The target was the bacterial flagellar protein FliJ.

Target sequence: MDDSERRALTNRFLRVMRAIYLTSLTAANVCAAHGRLHLGETRSRLEAHAAELRDRQVEAARLLELFGRGRPMLRWMIGPLTSLWGRLTTLTGRRFSLHMLGNMEAQGARLTTYAQNLARELAHVAAVEALVRLQRAEDARKKYIISQLELAQDADEALK

Starting minibinder: DLKKFLKKFFDEDYFLAIDKFLKSDDDEKKKAVKYLLAYDILFILINNPDDDDDDDIKKHKKIFKYLLDELKIDDDDKKFFIDLFDDLIKEIFS

Modelled complex:
Amino acid sequence: MDDSERRALTNRFLRVMRAIYLTSLTAANVCAAHGRLHLGETRSRLEAHAAELRDRQVEAARLLELFGRGRPMLRWMIGPLTSLWGRLTTLTGRRFSLHMLGNMEAQGARLTTYAQNLARELAHVAAVEALVRLQRAEDARKKYIISQLELAQDADEALK
Amino acid sequence: DLKKFLKKFFDEDYFLAIDKFLKSDDDEKKKAVKYLLAYDILFILINNPDDDDDDDIKKHKKIFKYLLDELKIDDDDKKFFIDLFDDLIKEIFS
């Protein structure tokens, strides 16, 4: 791989990492707000999910720093905005909340996979390891949300 | 077209849930769902792995403008989302 190809791959990797940072900030804020709709174990799990999404945000920042790049400046606008929208969207109720969180995990999965593929092409072992860890946490969060949607659907059918 | 594009990224159950709230008489719920959907699609459009150049970005910006019209988002908020699209492009592609 020549220097021009490596620079192009590196620039694309950094673009995806900036997107992961901002979408993690978004998902963490929305998940935290929506966790408050739920009670008991579900609330505790969604609060843990929000903390994991904060970790995803932090890891994105660390990977950007490895390439000499700062955190996206729009975090100062996106943070408060998504906190507000997270709280407003709780008005849609618990079931829509789970659908929204599941959708956000699915969108994040596309970015995590793309970044991991780019990191492998760059042979950046530390980045690959970090992204694999984030992907495993993401997969576990998705499985939990799917299980909760199935329980809600089963409960609706039992009431027929 | 727009429906086909959105179905590529959102599952049917999510669209049905959105449609239910967009048809409700609860203006606050409708507004919240509209803005969340606009925000979700904004991020899908600017983070498409297949987008490599300015022509792809311009195409996606036109799609985003069309979506904001379909959602009947008022003019002040449309300007906000379009400015956000431009700011995010600058930040992500910097």
């Amino acid at each position: 791989m020549d220097d021009s190809e490596r620079r192009a791959l590196t620039n694309r990797f950094l673009r995806v990492m900036r997107a992961i940072y901002l979408t993690s900030l978004t998902a963490a804020n929305v998940c935290a707000a929506h966790g408050r709709l739920h009670l008991g174990e579900t609330r505790s799990r969604l609060e843990a999910h929000a903390a994991e999404l904060r970790d995803r945000q932090v890891e994105a920042a660390r990977l950007l720093e490895l390439f000499g790049r700062g955190r996206p400046m729009l975090r100062w606008m996106i943070g408060p905005l998504t906190s507000l929208w997270g709280r407003l969207t709780t008005l849609t109720g618990r079931r829509f909340s789970l659908h929204m969180l599941g959708n956000m995990e699915a969108q994040g999965a596309r970015l995590t996979t793309y970044a991991q593929n780019l990191a492998r092409e760059l042979a950046h072992v530390a980045a690959v390891e970090a992204l694999v860890r984030l992907q495993r946490a993401e997969d576990a969060r998705k499985k939990y949300i799917i299980s909760q949607l199935e329980l809600a659907q089963d409960a609706d059918e039992a009431l027929k | 077209d727009l429906k086909k594009f959105l179905k590529k990224f959102f599952d049917e159950d999510y669209f049905l849930a959105i449609d239910k709230f967009l048809k409700s008489d609860d203006d606050e719920k409708k507004k919240a769902v509209k803005y969340l959907l606009a925000y979700d699609i904004l991020f899908i459009l600017i983070n498409n792995p297949d987008d490599d150049d300015d022509d792809d970005i311009k195409k996606h910006k036109k799609i985003f403008k069309y979506l904001l019209d379909e959602l009947k988002i008022d003019d002040d908020d449309k300007k906000f989302f379009i400015d956000l699209f431009d700011d995010l492009i600058k930040e992500i592609f910097s």

Every structure described here, and every gain, loss or tie in binding, was computed rather than measured.

## Candidate 1: D50E

Following D50E, the target was predicted to be bound about as well as by the starting design, which stayed the reference. Neither Asp nor the longer Glu made lasting target contact from this binder loop, and the charge was unchanged.

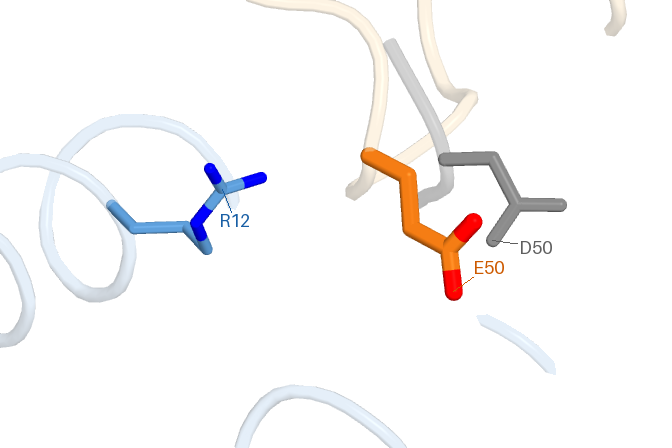
D50E near target Arg12, with the old side chain in gray, the new one in orange and target residues in blue. Dashes in these pictures mark polar contacts in a single prediction; the description keeps to bonds found in a majority of the models.

## Candidate 2: D40V, F81K, E91M

I'd call D40V, F81K and E91M together a heavy loser for predicted binding. The variant could not be placed reliably on the target. In the reference, binder Asp40 grazed target Asn103, Phe81 rested against target Trp85, and Glu91 hydrogen-bonded to the backbone of target Met73 and Leu74. Methionine cannot reproduce those side-chain bonds, and lysine is a poor substitute for a ring beside tryptophan, but the blame could not be divided.

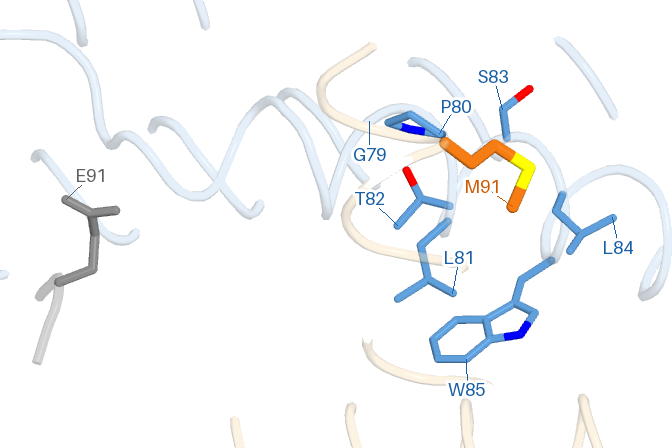
E91M, with the variant laid onto the earlier design's pose and target Gly79 through Trp85 drawn.

## Candidate 3: L36M, P49I

Taken as a pair, L36M and P49I appeared to favor binding in the model, and both entered the reference. In binder helix 3, Leu36 had touched target Thr89 and Met100. Met36 kept the latter and reached target Phe96, a hydrophobic setting suited to its flexible side chain.

In the following loop, Ile49 gave up proline's contacts with target Tyr114. Nearby, binder Asp51 formed salt bridges with target Arg12 and Arg15, while Asp52 lost its bridge to Arg12. Removing proline may have let the loop resettle, though either mutation could have supplied the gain.

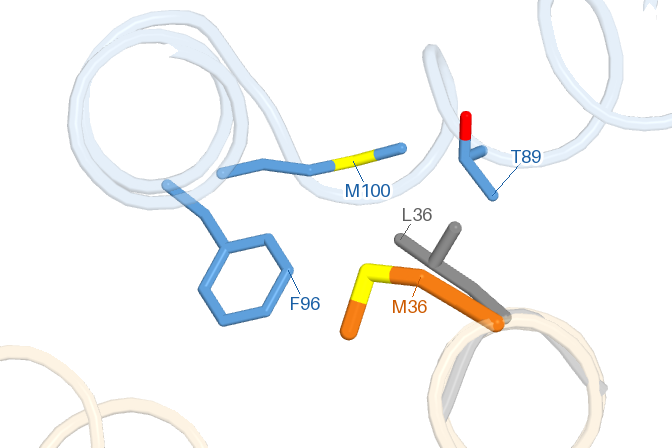
L36M with target Thr89, Phe96 and Met100.

## Candidate 4: D13G, I92R

Bottom line on D13G with I92R: far poorer predicted binding, with no trustworthy binding pose. Binder Asp13 had only brushed target His99, whereas Ile92 had nestled against target Arg15 and Ala19, its backbone bonded to Arg18. Another positive charge there would probably be repelled, and glycine may also have loosened binder helix 2.

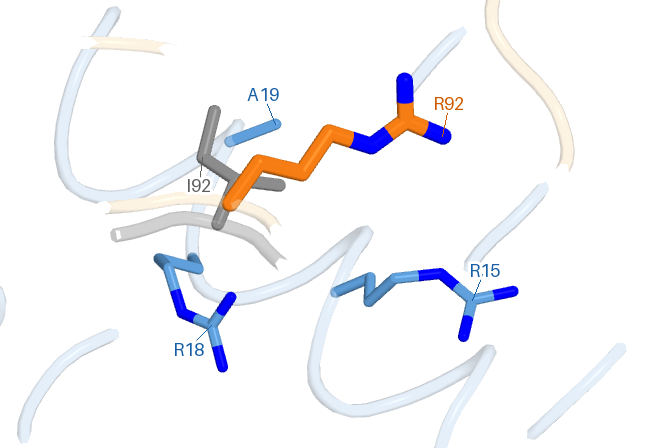
I92R with target Arg15, Arg18 and Ala19.

## Candidate 5: Y39Q

Following Y39Q, the target was expected to be bound less well than by the reference. Tyr39, in binder helix 3, had hydrogen-bonded to target Thr26 and lain against Ile78, Thr82 and Trp85. Glutamine made only glancing contacts and lost the bond. The site seemed to need both the ring's breadth and a polar tip that reached the threonine.

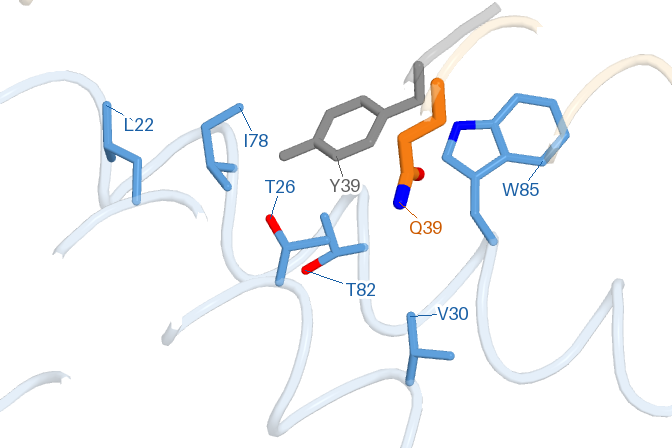
Y39Q with target Thr26, Ile78, Thr82 and Trp85 among the residues drawn.

## Candidate 6: Y14N

I'd call Y14N a loser for predicted binding. From binder helix 2, Tyr14 had covered target Phe96, His99, Met100 and Asn103. The small, polar asparagine merely skimmed His99 and Asn103, so the likely cost was leaving the hydrophobic part of that patch less well covered.

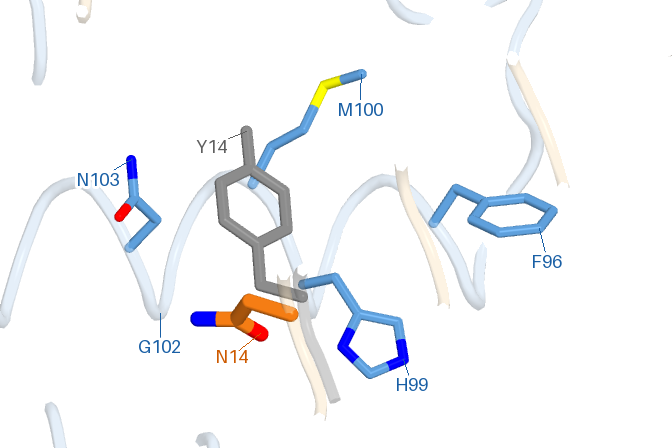
Y14N with target Phe96, His99, Met100 and Asn103.

## Candidate 7: F21Y, Y39F, I44S

Taken together, F21Y, Y39F and I44S appeared to disfavor binding in the model. Binder Tyr21 kept its contacts with target Thr92 and Phe96 and added a hydrogen bond to the Thr92 backbone. However, Phe39 lost the bond to target Thr26 and held only Trp85, while Ser44 hardly reached target Gln107, where isoleucine had sat. The result fitted a role for the Tyr39 hydroxyl without isolating it.

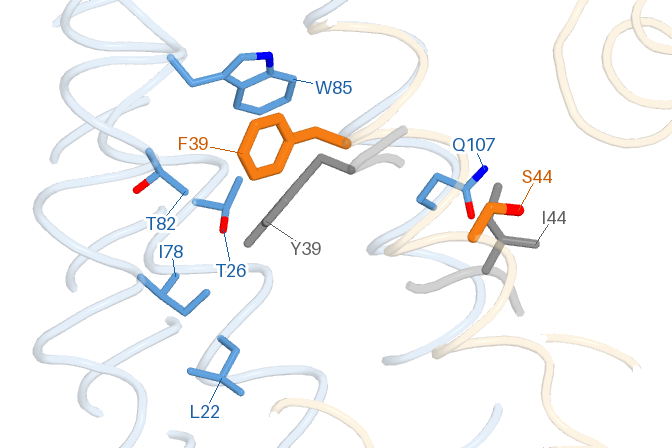
Y39F and I44S with target Thr26, Ile78, Thr82, Trp85 and Gln107.

## Candidate 8: D51N, L88H, E91M

Bottom line on D51N, L88H and E91M: much poorer predicted binding. Uncharged Asn51 lost the salt bridges to target Arg12 and Arg15. In binder helix 5, His88 left target Leu74 for Leu22, and Met91 touched both leucines but lacked glutamate's bonds to the target backbone. The whole binder shifted, plausibly because several anchors went at once.

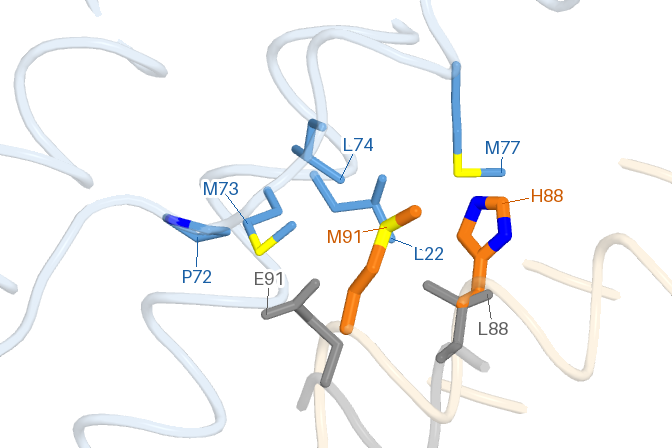
E91M and L88H with target Leu22, Pro72, Met73, Leu74 and Met77.

## Candidate 9: N47K, F93K

Following N47K and F93K, the target was predicted to be bound far worse than by the reference. Binder Lys47 still touched target Leu111 and gained a backbone hydrogen bond with Arg15, but it put a positive charge near target Arg110. Lys93 lost the contact that phenylalanine had made with target Arg15. Lysines seemed ill suited to this arginine-rich surface, although neither was tested alone.

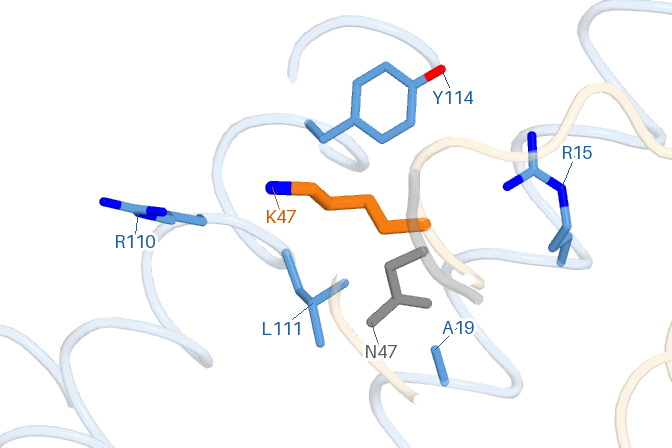
N47K with target Arg15, Ala19, Arg110, Leu111 and Tyr114.

## Candidate 10: E91Y

I'd call E91Y a loser for computed binding. The tyrosine kept contact with target Pro72, Met73 and Leu74 and extended to Arg18 and Leu22. Yet glutamate's backbone partners lost their hydrogen bonds, and binder Asp87 and Leu88 came away from target Leu74. A carboxylate can accept bonds from exposed backbone NH groups near the start of a helix, and extra bulk apparently did not compensate. Both E91M variants had also lacked that carboxylate.

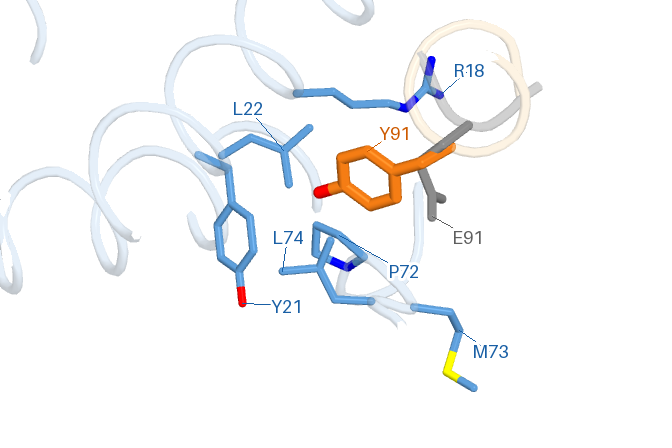
E91Y with target Arg18, Leu22, Pro72, Met73 and Leu74.

## Candidate 11: F43Y, I92M

Taken as a pair, F43Y and I92M appeared binding-neutral in the model and were not kept. Binder Tyr43 lay against target Leu22 and Thr23 just as phenylalanine had, with no new bond from its hydroxyl. Met92 preserved isoleucine's contacts and added packing against target Arg18. Both positions seemed to tolerate a similar side chain, unless opposing effects cancelled.

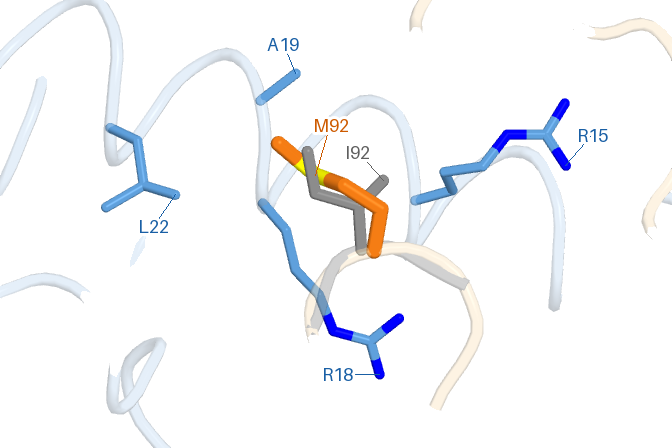
I92M with target Arg15, Arg18, Ala19 and Leu22.

## Candidate 12: I92L

Bottom line on I92L: improved predicted binding, and a new reference. Leucine retained the contacts with target Arg15 and Ala19 and the backbone bond to Arg18, and it also leaned against Arg18. The hydrocarbon stems of arginines can make good partners for a nonpolar side chain.

Met92 had made the same contacts without a net gain, so they did not fully explain this result. Leucine may have helped by suiting a helix better than isoleucine while being less flexible than methionine.

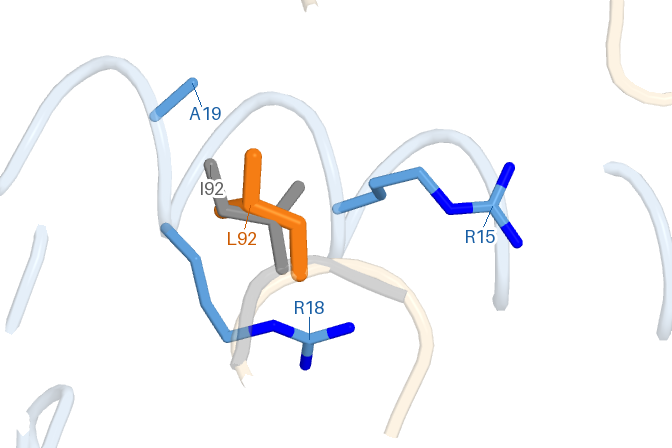
I92L with target Arg15, Arg18 and Ala19.

## Candidate 13: K34A

Following K34A, the target was expected to be bound about as well as by the reference, which stayed unchanged. Although in binder helix 3, position 34 made no persistent target contact as either lysine or alanine. Removing a positive charge away from the interface brought no evident benefit.

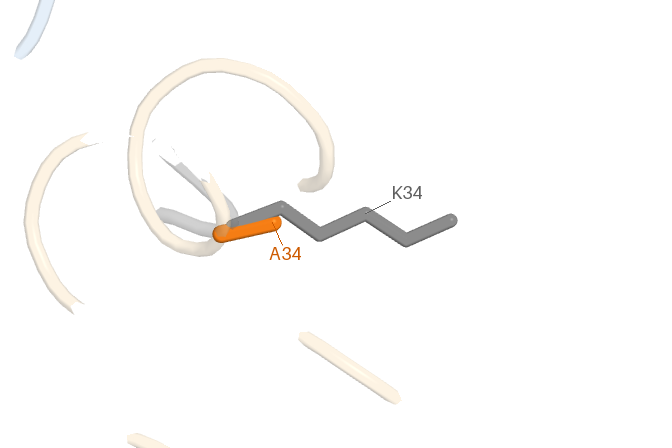
K34A, with no target residue close enough to be drawn.

## Candidate 14: F10Y, Y14F, F93Y

I'd call F10Y, Y14F and F93Y together a winner for predicted binding, and all were carried into the reference. Each ring kept its partners: binder Tyr10 had target Asn103, Phe14 had the patch from target Phe96 to Asn103, and Tyr93 had target Arg15. Elsewhere, binder Met36 traded target Thr89 for Trp85, and Tyr39 gained target Leu81.

The contacts did not reveal which mutation helped. Set beside Y14N, however, the result suggested that position 14 needed its ring and could do without the hydroxyl.

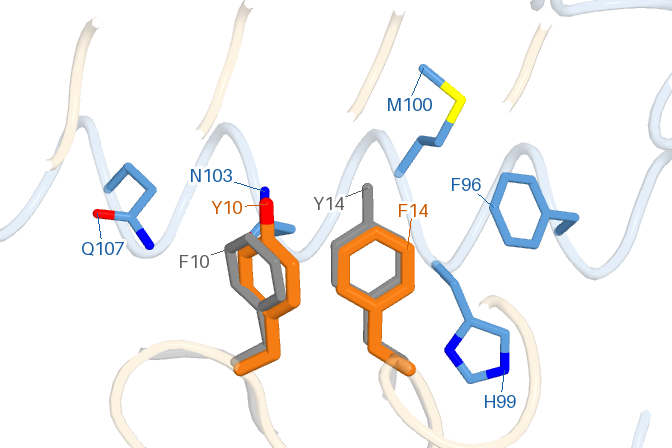
Y14F and F10Y with target Phe96, His99, Met100, Asn103 and Gln107.

## Candidate 15: V33L, D51N

Taken together, V33L and D51N appeared to disfavor binding in the model. Binder Leu33 touched target Phe96 as valine had, but Met36 lost that contact, perhaps through crowding. Asn51 again lost the salt bridges to target Arg12 and Arg15, although binder Asp52 picked up one to Arg15. The missing charge was a plausible cause, but D51N was never tested alone.

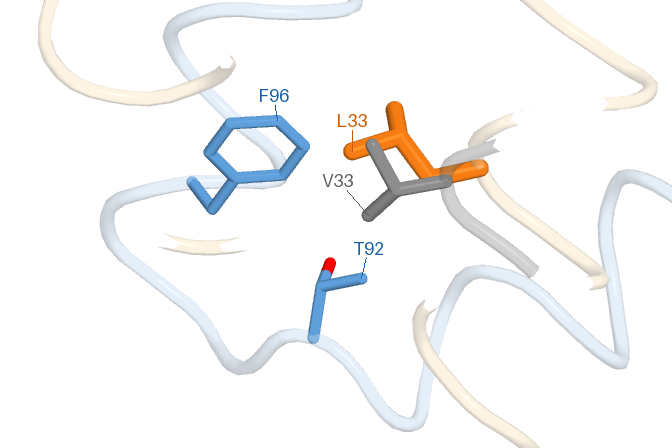
V33L with target Thr92 and Phe96.

## Candidate 16: I46V

Bottom line on I46V: predicted binding essentially unaffected, so the reference stood. Neither side chain engaged the target from this spot in binder helix 3, and trimming a methyl group seemed to matter little.

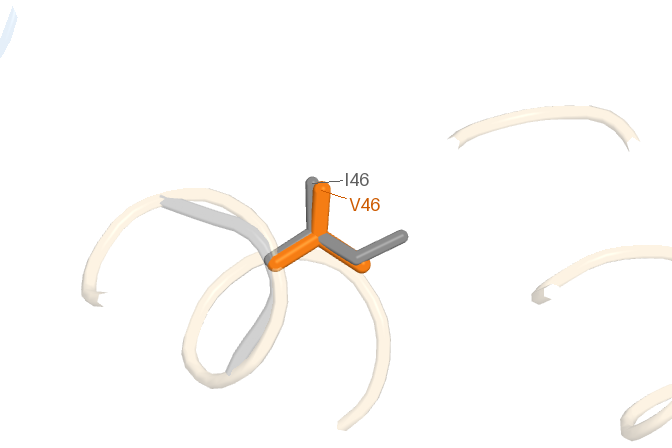
I46V, with no target residue near enough to be drawn.

## The final design and what FliJ favored

The best design was candidate 14, carrying F10Y, Y14F, L36M, P49I, I92L and F93Y. It was predicted to bind far better than the starting design, with a confidently modelled interface.

Final sequence: DLKKFLKKFYDEDFFLAIDKFLKSDDDEKKKAVKYMLAYDILFILINNIDDDDDDDIKKHKKIFKYLLDELKIDDDDKKFFIDLFDDLIKELYS

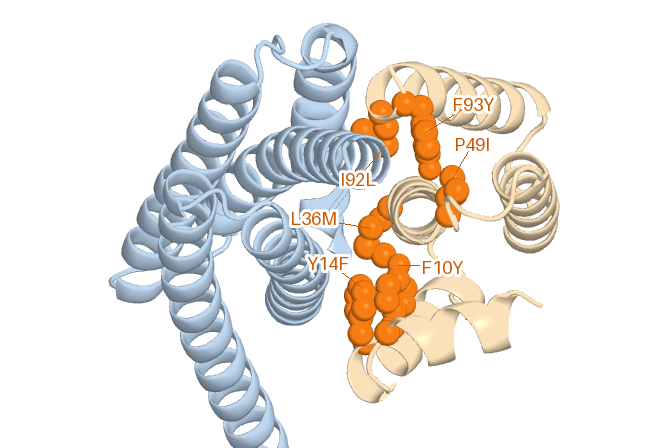
The final complex, with the target in pale blue, the binder in pale orange and side chains that differ from the start as orange spheres.

The predictions favored hydrophobic cover over target Phe96 and Met100, with an aromatic ring at binder position 14, supported by Met36 and Phe21. Beside target Thr26 and Trp85, they favored tyrosine at binder position 39, which offered both a ring and a hydrogen bond. Binder position 43 accepted either phenylalanine or tyrosine against target Leu22 and Thr23.

Near the backbone of target Met73 and Leu74, the preferred binder residue was Glu91. Around target Arg12, Arg15 and Arg18, the better designs had an acid at binder position 51, leucine at 92 and an aromatic ring at 93.

The predictions argued against adding lysine or arginine near the target's arginines, shrinking the rings at binder positions 14 and 39 to polar amides, and trading the Glu91 carboxylate for bulk. Mutations at binder positions 34, 46 and 50, which lacked lasting target contact, made little difference.